# A minibinder against Pseudomonas DnaK suppressor protein

The target was DnaK suppressor protein from Pseudomonas: MALMSVEQLLDQAEDEYMSADQLAFFKDRLEVKAAELRDRLLSCQASCEIERHPDEADFASDEENRVVAASMIERDRETLSHVLKALEILALGDYGFCQETGEAIGVKRLLLVPESLYSVESMRVLEAKGMHQRQVA

The starting minibinder was: GDYYDYLKGLSIEELREKAKDLAKNGDDEELAEFPWALFRVMIESTSNPVEMKAYYEILDELIEYADEKEAEEKQ

Folding the sequences together gives this model.
Amino acid sequence: MALMSVEQLLDQAEDEYMSADQLAFFKDRLEVKAAELRDRLLSCQASCEIERHPDEADFASDEENRVVAASMIERDRETLSHVLKALEILALGDYGFCQETGEAIGVKRLLLVPESLYSVESMRVLEAKGMHQRQVA
Amino acid sequence: GDYYDYLKGLSIEELREKAKDLAKNGDDEELAEFPWALFRVMIESTSNPVEMKAYYEILDELIEYADEKEAEEKQ
């Protein structure tokens, strides 16, 4: 089955929200994103193991670079976790609806961040309470 | 043309300027396509943490703009 284009998706009526065709579109994006993140995380893990053994003294002299690298690995792990959760929700039939309120997240938001679990509104509430730690809305 | 291939040919600084332009002047279709394409460009282009950080900053800033715009439209 051919996936629709972004233009086609943006032109669909409100009553087509999370139709089978829309779910197929987002499932494909989530699966691609998960595979890409998995591959990069495996590559980073292998590289870190190699570098640690022969270049330990150099790592001590580049503390700021190590902090950035650890932060980026953690960012990738967090994003992958959200992508996998979104795929679980999709399999359960609830994808595209805010986990906090049940309201539609919206096609435009999901095109930006397909792993979103909360509406923008709910994300703002969570951030105001100090509960958001790089979560996608 | 393939939007991914277009972005892949740009430097990180050119991508940053592109994102700033999209935040101010972008139409809905390009705003929807840019973050997805940019993420894929990042994955293919670099394993360097400093460059990854730059790509993520571009993404985050544009997503924040889009979120603010959506919140204003609902008010």
């Amino acid at each position: 089955m051919a996936l629709m284009s972004v233009e086609q998706l943006l032109d669909q009526a409100e009553d087509e929200y999370m139709s089978a065709d829309q779910l197929a579109f987002f499932k494909d994006r989530l699966e691609v994103k998960a595979a890409e993140l998995r591959d990069r995380l495996l590559s980073c893990q292998a590289s870190c193991e190699i570098e640690r053994h022969p270049d330990e003294a150099d790592f001590a002299s580049d503390e700021e670079n190590r902090v950035v690298a650890a932060s980026m690995i953690e960012r990738d792990r967090e994003t992958l976790s959200h992508v996998l959760k979104a795929l679980e929700i999709l399999a359960l039939g609830d994808y595209g609806f805010c986990q906090e309120t049940g309201e539609a997240i919206g096609v435009k938001r999901l095109l930006l961040v397909p792993e979103s679990l909360y509406s923008v509104e709910s994300m703002r509430v969570l951030e105001a309470k100090g509960m958001h730690q790089r979560q996608v809305a | 043309g393939d939007y991914y291939d277009y972005l892949k040919g740009l430097s990180i600084e050119e991508l940053r300027e592109k994102a700033k332009d999209l935040a101010k002047n972008g139409d809905d279709e390009e705003l929807a396509e840019f973050p997805w394409a940019l993420f894929r460009v990042m994955i293919e282009s670099t394993s360097n943490p400093v460059e990854m950080k730059a790509y993520y900053e571009i993404l985050d800033e544009l997503i924040e703009y889009a979120d603010e715009k959506e919140a204003e439209e609902k008010q």

All structures and binding effects described here are computed predictions, not measurements.

## Along binder helices 3 and 4

The first variant combined Pro35Leu, Phe39Ile, Lys53Arg and Tyr56Leu. Pro35 had rested on target Leu112, Phe39 on target Lys33 and Leu37, and Lys53 on target Met72. Tyr56 had lain against target Met72 and Arg75, hydrogen-bonding to Arg40 and Asp76. The modelled interface was plausibly far less stable. The variant could not be placed reliably, so its contacts offered no explanation, and the starting sequence remained the working design.

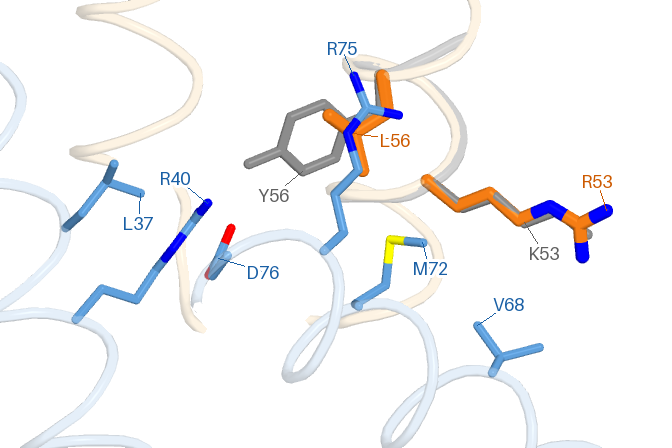
Tyr56Leu and Lys53Arg overlaid on the earlier pose near target Met72, Arg75 and Asp76, with old side chains gray, new ones orange and target residues blue. These views use one predicted model apiece and draw its polar contacts as dashes; the text follows the consensus of the predictions, so the two can differ.

Next came Met42Ala, at a residue grazing target Arg40, and Asp60Leu, at one salt-bridged to target Arg75. The pair tended to worsen predicted binding. Ala42 still grazed Arg40, but Leu60 found no lasting partner, so the missing charge pair was the likelier cause.

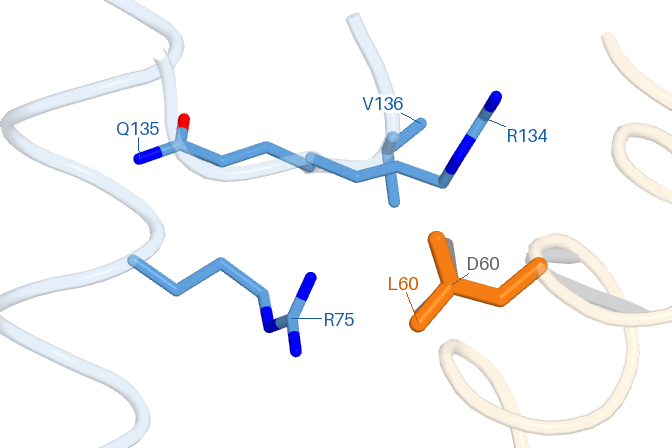
Asp60Leu near target Arg75.

Ala32Leu and Glu33Phe changed helix 3 residues that sat on target Leu111 and Val6, respectively. The modelled complex suggested looser binding. Leu32 also reached target Leu10, Lys108 and Leu112, and Phe33 stayed on Val6, while binder Asp28 stopped packing against Lys108. The extra bulk may have disturbed an already close fit.

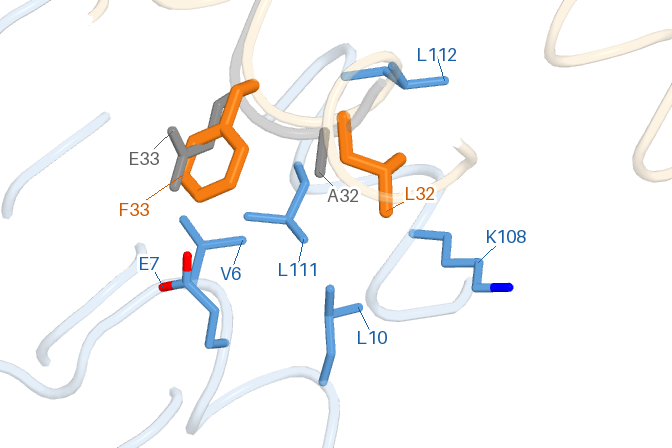
Ala32Leu and Glu33Phe among target Val6, Leu10, Leu111 and Leu112.

Phe39Trp and Ile63Phe enlarged the residue on target Lys33 and Leu37 and the one on target Val113. Binding was predicted to be weaker than the working design's. Trp39 added target Glu36 and Phe63 added target Leu112, gains that did not explain the decline.

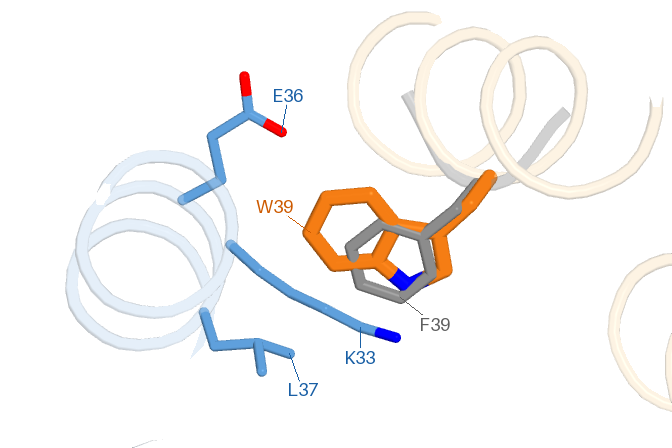
Phe39Trp beside target Lys33, Glu36 and Leu37.

Tyr56His altered the tyrosine bonded to target Arg40 and Asp76. With it came Thr46Arg, Ala66Ser and Glu70Asp, at residues that only brushed target Arg40, Leu112 and the Arg109 area, respectively. Put simply, this binder was expected to stick less tightly. His56 kept its packing and hydrogen-bonded to target Arg75, but lost the tyrosine's bonds, perhaps through shorter reach. Arg46 and Asp70 held no stable contact, and binder Arg40 lost its salt bridge to target Glu36.

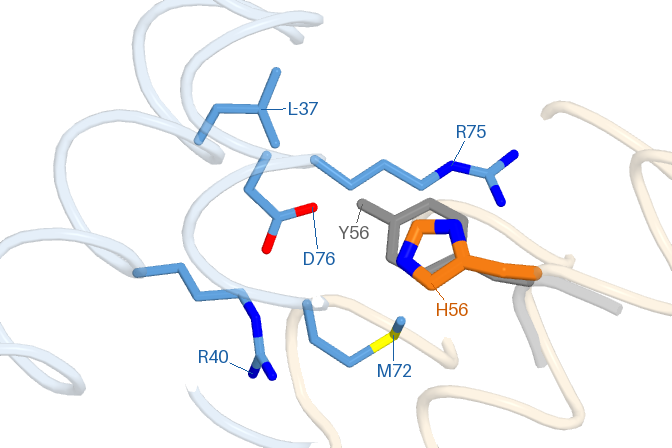
Tyr56His near target Arg40, Met72, Arg75 and Asp76.

Trp36Thr removed a ring lying across target Arg29, Val32 and Lys33, while Pro49Ile changed the residue on target Val68 and Ala69. In the prediction, this binder fell far short of the working design. Ile49 preserved the proline's contacts, but Thr36 scarcely reached Arg29. The ring had probably been covering Val32 and the greasy stems of the arginine and lysine, which threonine is too small to do.

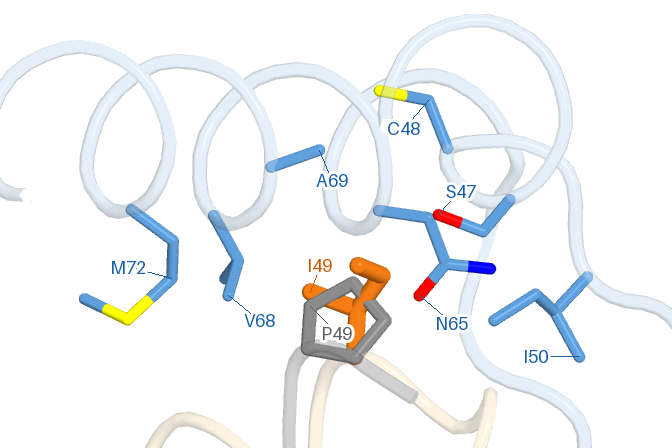
Pro49Ile beside target Val68 and Ala69.

## The target's Leu112 patch and its arginines

Pro35Ile changed the proline on target Leu112, and Asp67Leu replaced an acid that paired with target Arg109 and touched Val120. The modelled interface was plausibly as stable as before, and the working design was kept. Ile35 only skimmed Leu112, while Leu67 lay against Arg109 and Leu112. Nonpolar packing may have compensated for the salt bridge.

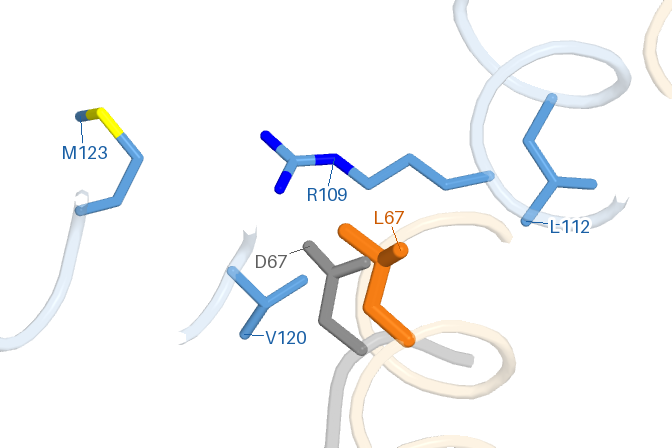
Asp67Leu near target Arg109, Leu112 and Val120.

Trp36Glu, Phe39Tyr, Met42Glu and Ile63Glu arrived together. Trp36 and Phe39 had covered the target helix from Arg29 to Leu37, Met42 had grazed target Arg40, and Ile63 had sat on target Val113. The combination greatly worsened predicted binding. Glu36, Glu42 and Glu63 formed salt bridges with target Arg29, Arg40 and Arg134, respectively, and Tyr39 shifted onto Arg40. Exposed charge pairs, which compete with water, were apparently a poor exchange for aromatic packing.

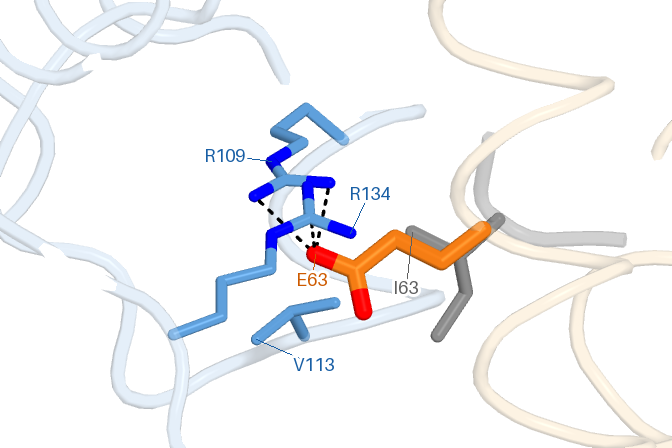
Ile63Glu near target Val113 and Arg134.

## Around target Arg40, Val68 and Met72

On helix 4, Val50Leu lengthened a residue just short of target Val68, and Met52Trp enlarged one packed against target Arg40 and Met72. The model suggested essentially unchanged binding, and neither mutation was retained. Leu50 settled on Val68 and Trp52 extended to target Cys44 and Ile73, but binder Tyr56 lost its bond to Arg40. There seemed to be room for bulk here, though no net reward.

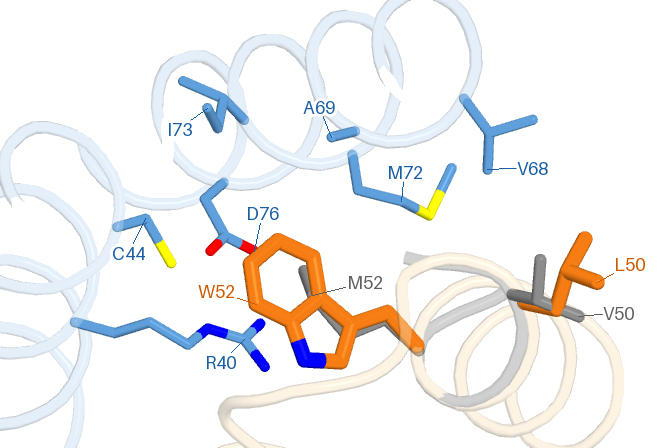
Met52Trp and Val50Leu near target Arg40, Cys44, Val68, Met72 and Ile73.

Trp36Phe changed the ring on target Arg29, Val32 and Lys33, and Tyr56Ile the ring on target Met72 and Arg75. Much weaker binding was predicted. Phe36 missed Lys33, while Ile56 kept only Arg75 and made no hydrogen bonds. Position 56 lost more and was the likelier culprit, although the two were not separated.

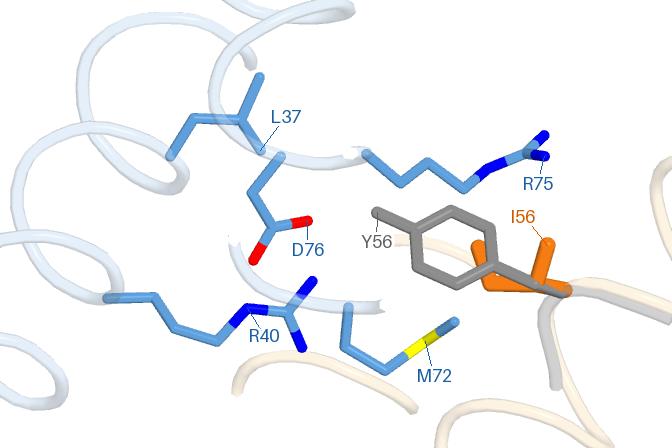
Tyr56Ile near target Met72, Arg75 and Asp76.

Ala32Val enlarged the residue on target Leu111, and Phe39Asn removed the ring on target Lys33 and Leu37. This binder was expected to stick far less tightly. Val32 added target Val6, and Asn39 hydrogen-bonded to target Glu36 and Arg40, but left the ring's former site uncovered. Binder Pro35, Trp36 and Met52 all lost packing too, suggesting that the whole face had shifted.

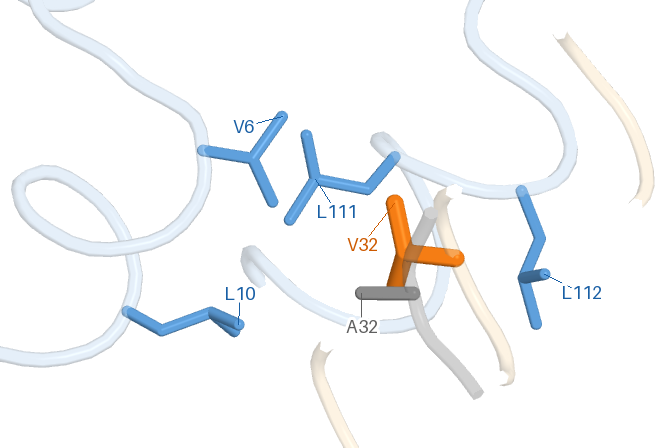
Ala32Val near target Val6 and Leu111.

## The rim of the interface and the rings of helix 3

The next variant carried Glu29Val, Leu31Ile, Thr46Val and Val50Lys. Glu29 had pressed against target Glu7, acid beside acid, while the others had only brushed target Leu112, Arg40 and Val68, respectively. This binder was predicted to outbind the working design, and took its place. Val29 packed on target Glu7 and Leu10 without the repulsion, the Val46 backbone hydrogen-bonded to Arg40, and Lys50 bonded to target Asn65. Ile31 stayed marginal, and binder Tyr56 gave up its Arg40 bond. Charge relief and the new bonds could each have helped.

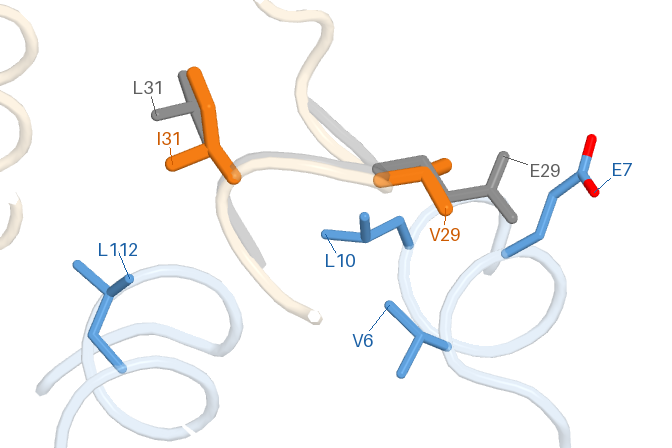
Glu29Val and Leu31Ile near target Glu7, Leu10 and Leu112.

On this background came Phe39Trp, at the ring on target Lys33 and Leu37, and Glu70Asp, at a residue grazing target Lys108. The modelled interface was plausibly more stable, and both joined the working design. Trp39 again added target Glu36, while Asp70 remained peripheral. Binder Lys50 paired with target Glu64 and the Ile43 backbone bonded to target Arg40, although binder Arg40 lost its bridge to target Glu36. The broader ring may have helped, but both mutations had appeared in losing variants, so context evidently mattered.

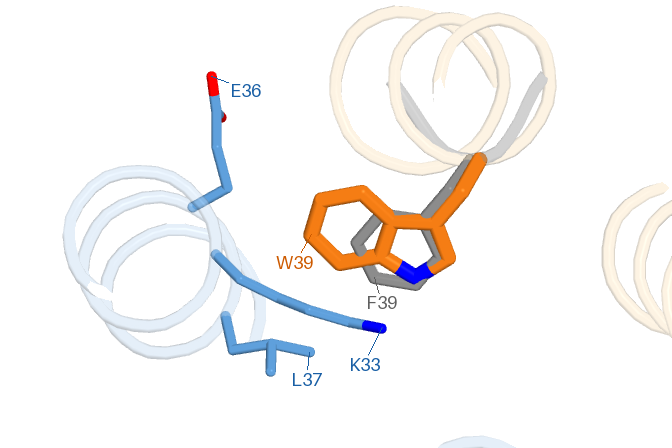
Phe39Trp against target Lys33, Glu36 and Leu37.

Trp36Leu, Ile43Phe, Pro49His and Tyr56Arg spanned both helices. The old residues had packed, respectively, on the target's Arg29–Lys33 stretch, Glu36 and Arg40, Val68 and Ala69, and Met72 and Arg75. Together they sharply worsened predicted binding. Leu36 kept only Arg29, Phe43 only Arg40, and His49 only Ala69. Arg56 paired with target Asp76 but sat near Arg40 and Arg75, so repulsion probably compounded the thinner packing.

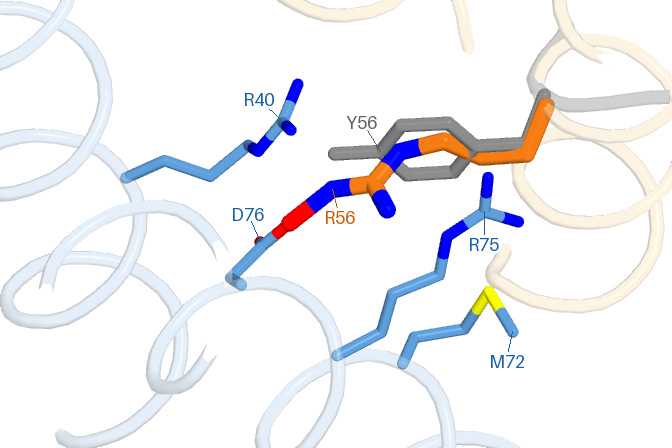
Tyr56Arg among target Arg40, Arg75 and Asp76.

Val29Phe, Ile31Met, Val46Leu and Glu73Asp returned to the rim. Val29 had touched target Glu7, Ile31 had skimmed target Leu112, the Val46 backbone had bonded to target Arg40, and Glu73 had paired with target Lys108. The model suggested much looser binding. Phe29 added target Val6 and Met31 stayed marginal, but Leu46 lost the backbone bond and the shorter Asp73 lost its salt bridge. Binder Trp36 and Trp39 also shed packing, so several losses probably added up.

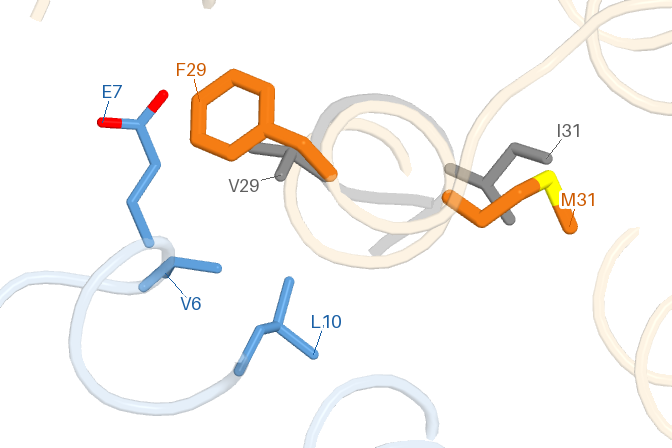
Val29Phe and Ile31Met, with target Val6, Glu7 and Leu10.

Val29Pro changed the residue on target Glu7, and Trp36Phe the ring on target Arg29, Val32 and Lys33. Predicted binding was on par with the working design, which stayed in place. Pro29 touched target Glu7 and Leu10, and Phe36 this time kept all the tryptophan's partners. A smaller ring could apparently serve, which pointed further toward Tyr56Ile in the earlier pairing.

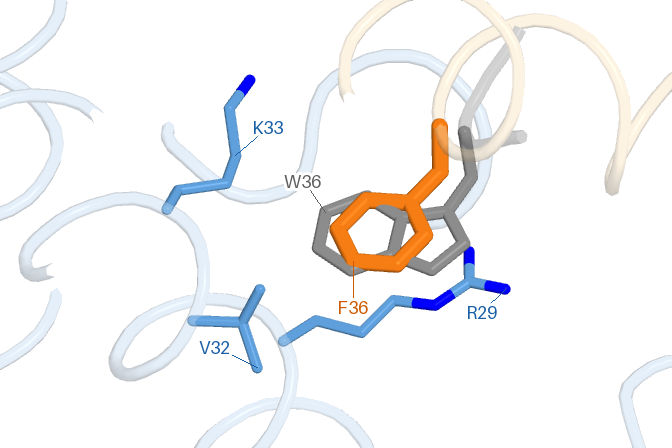
Trp36Phe against target Arg29, Val32 and Lys33.

Ala32Phe, Glu33Phe, Trp36Asp and Arg40Val remodelled helix 3. The first two sites had touched target Leu111 and Val6, Trp36 had covered the target's Arg29–Lys33 stretch, and binder Arg40 had grazed target Val32 and Glu36. This variant was expected to hold on far less tightly. Phe32 stayed on Leu111, Phe33 left Val6, and Val40 had no lasting partner. Asp36 formed a salt bridge with Arg29, which again seemed no substitute for a ring.

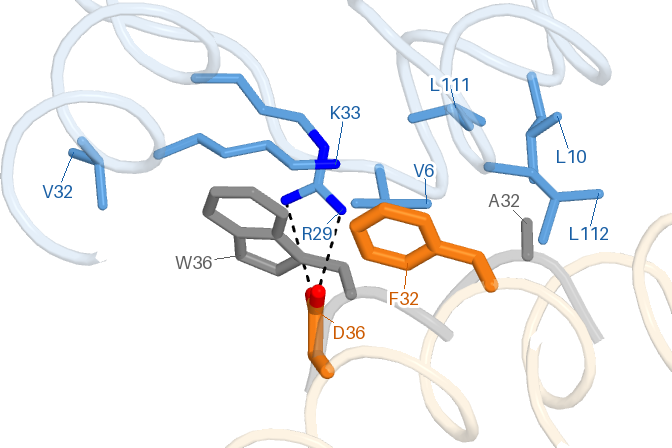
Ala32Phe and Trp36Asp near target Arg29, Val32, Lys33 and Leu111.

Asp28Trp, Ile31Tyr, Trp36Gln and Asp70Trp redistributed the aromatics. Asp28 had paired with target Lys108, Ile31 and Asp70 had brushed target Leu112 and Lys108, and Trp36 had spanned target Arg29, Val32 and Lys33. This binder was predicted to underperform the working design by a wide margin. Trp28 and Trp70 packed on Lys108 and Tyr31 on Leu112, but Gln36 kept only Arg29. Rings at the edge apparently could not make up for the lost central ring and salt bridge.

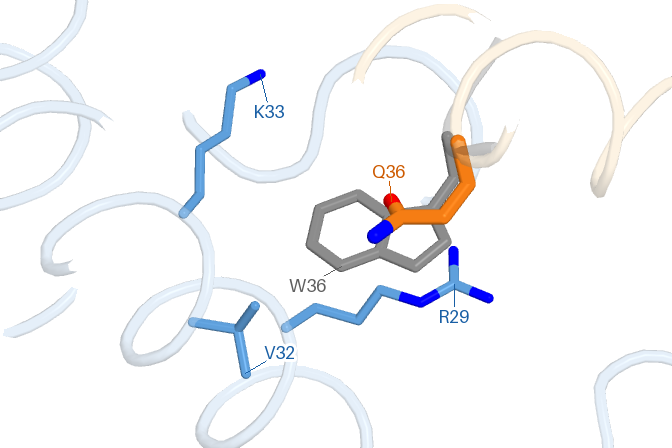
Trp36Gln near target Arg29, Val32 and Lys33.

## The interface as a whole

The best design carried Glu29Val, Leu31Ile, Phe39Trp, Thr46Val, Val50Lys and Glu70Asp, and was predicted to bind far better than the start, with a confidently modelled interface.

Its sequence was: GDYYDYLKGLSIEELREKAKDLAKNGDDVEIAEFPWALWRVMIESVSNPKEMKAYYEILDELIEYADEKDAEEKQ

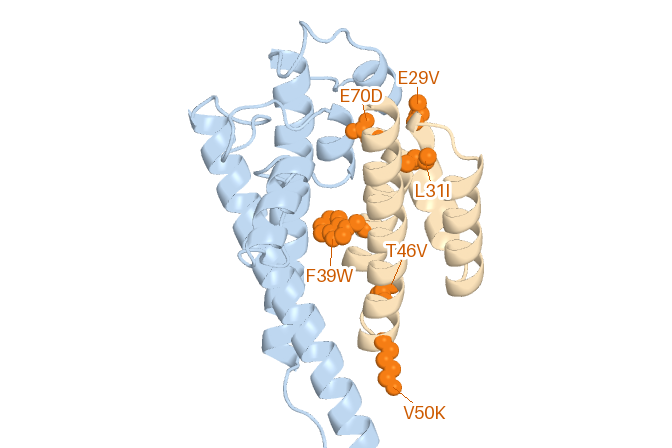
The final complex, with the target pale blue, the binder pale orange and the side chains that differ from the start as orange spheres.

The predictions favored an aromatic core, although no mutation was tested alone. Binder position 36 suited tryptophan or phenylalanine over target Arg29, Val32 and Lys33. Position 39 suited the same rings on target Lys33 and Leu37, with tryptophan in the best design. Position 56 suited tyrosine, packing on target Met72 and Arg75 while bonding to Asp76. Every variant replacing one of these with a nonaromatic residue fared much worse.

Around that core, the models favored alanine at binder position 32, a compact uncharged residue at 29 beside target Glu7, and nonpolar packing from 43, 49, 52 and 63. The best design also placed acids at 28 and 73 by target Lys108, an acid at 60 by target Arg75, and lysine at 50 by target Glu64, while the acid at 67 appeared replaceable. The predictions argued against trading rings for salt bridges, placing positive charge between target Arg40 and Arg75, and adding bulk merely to gain contacts.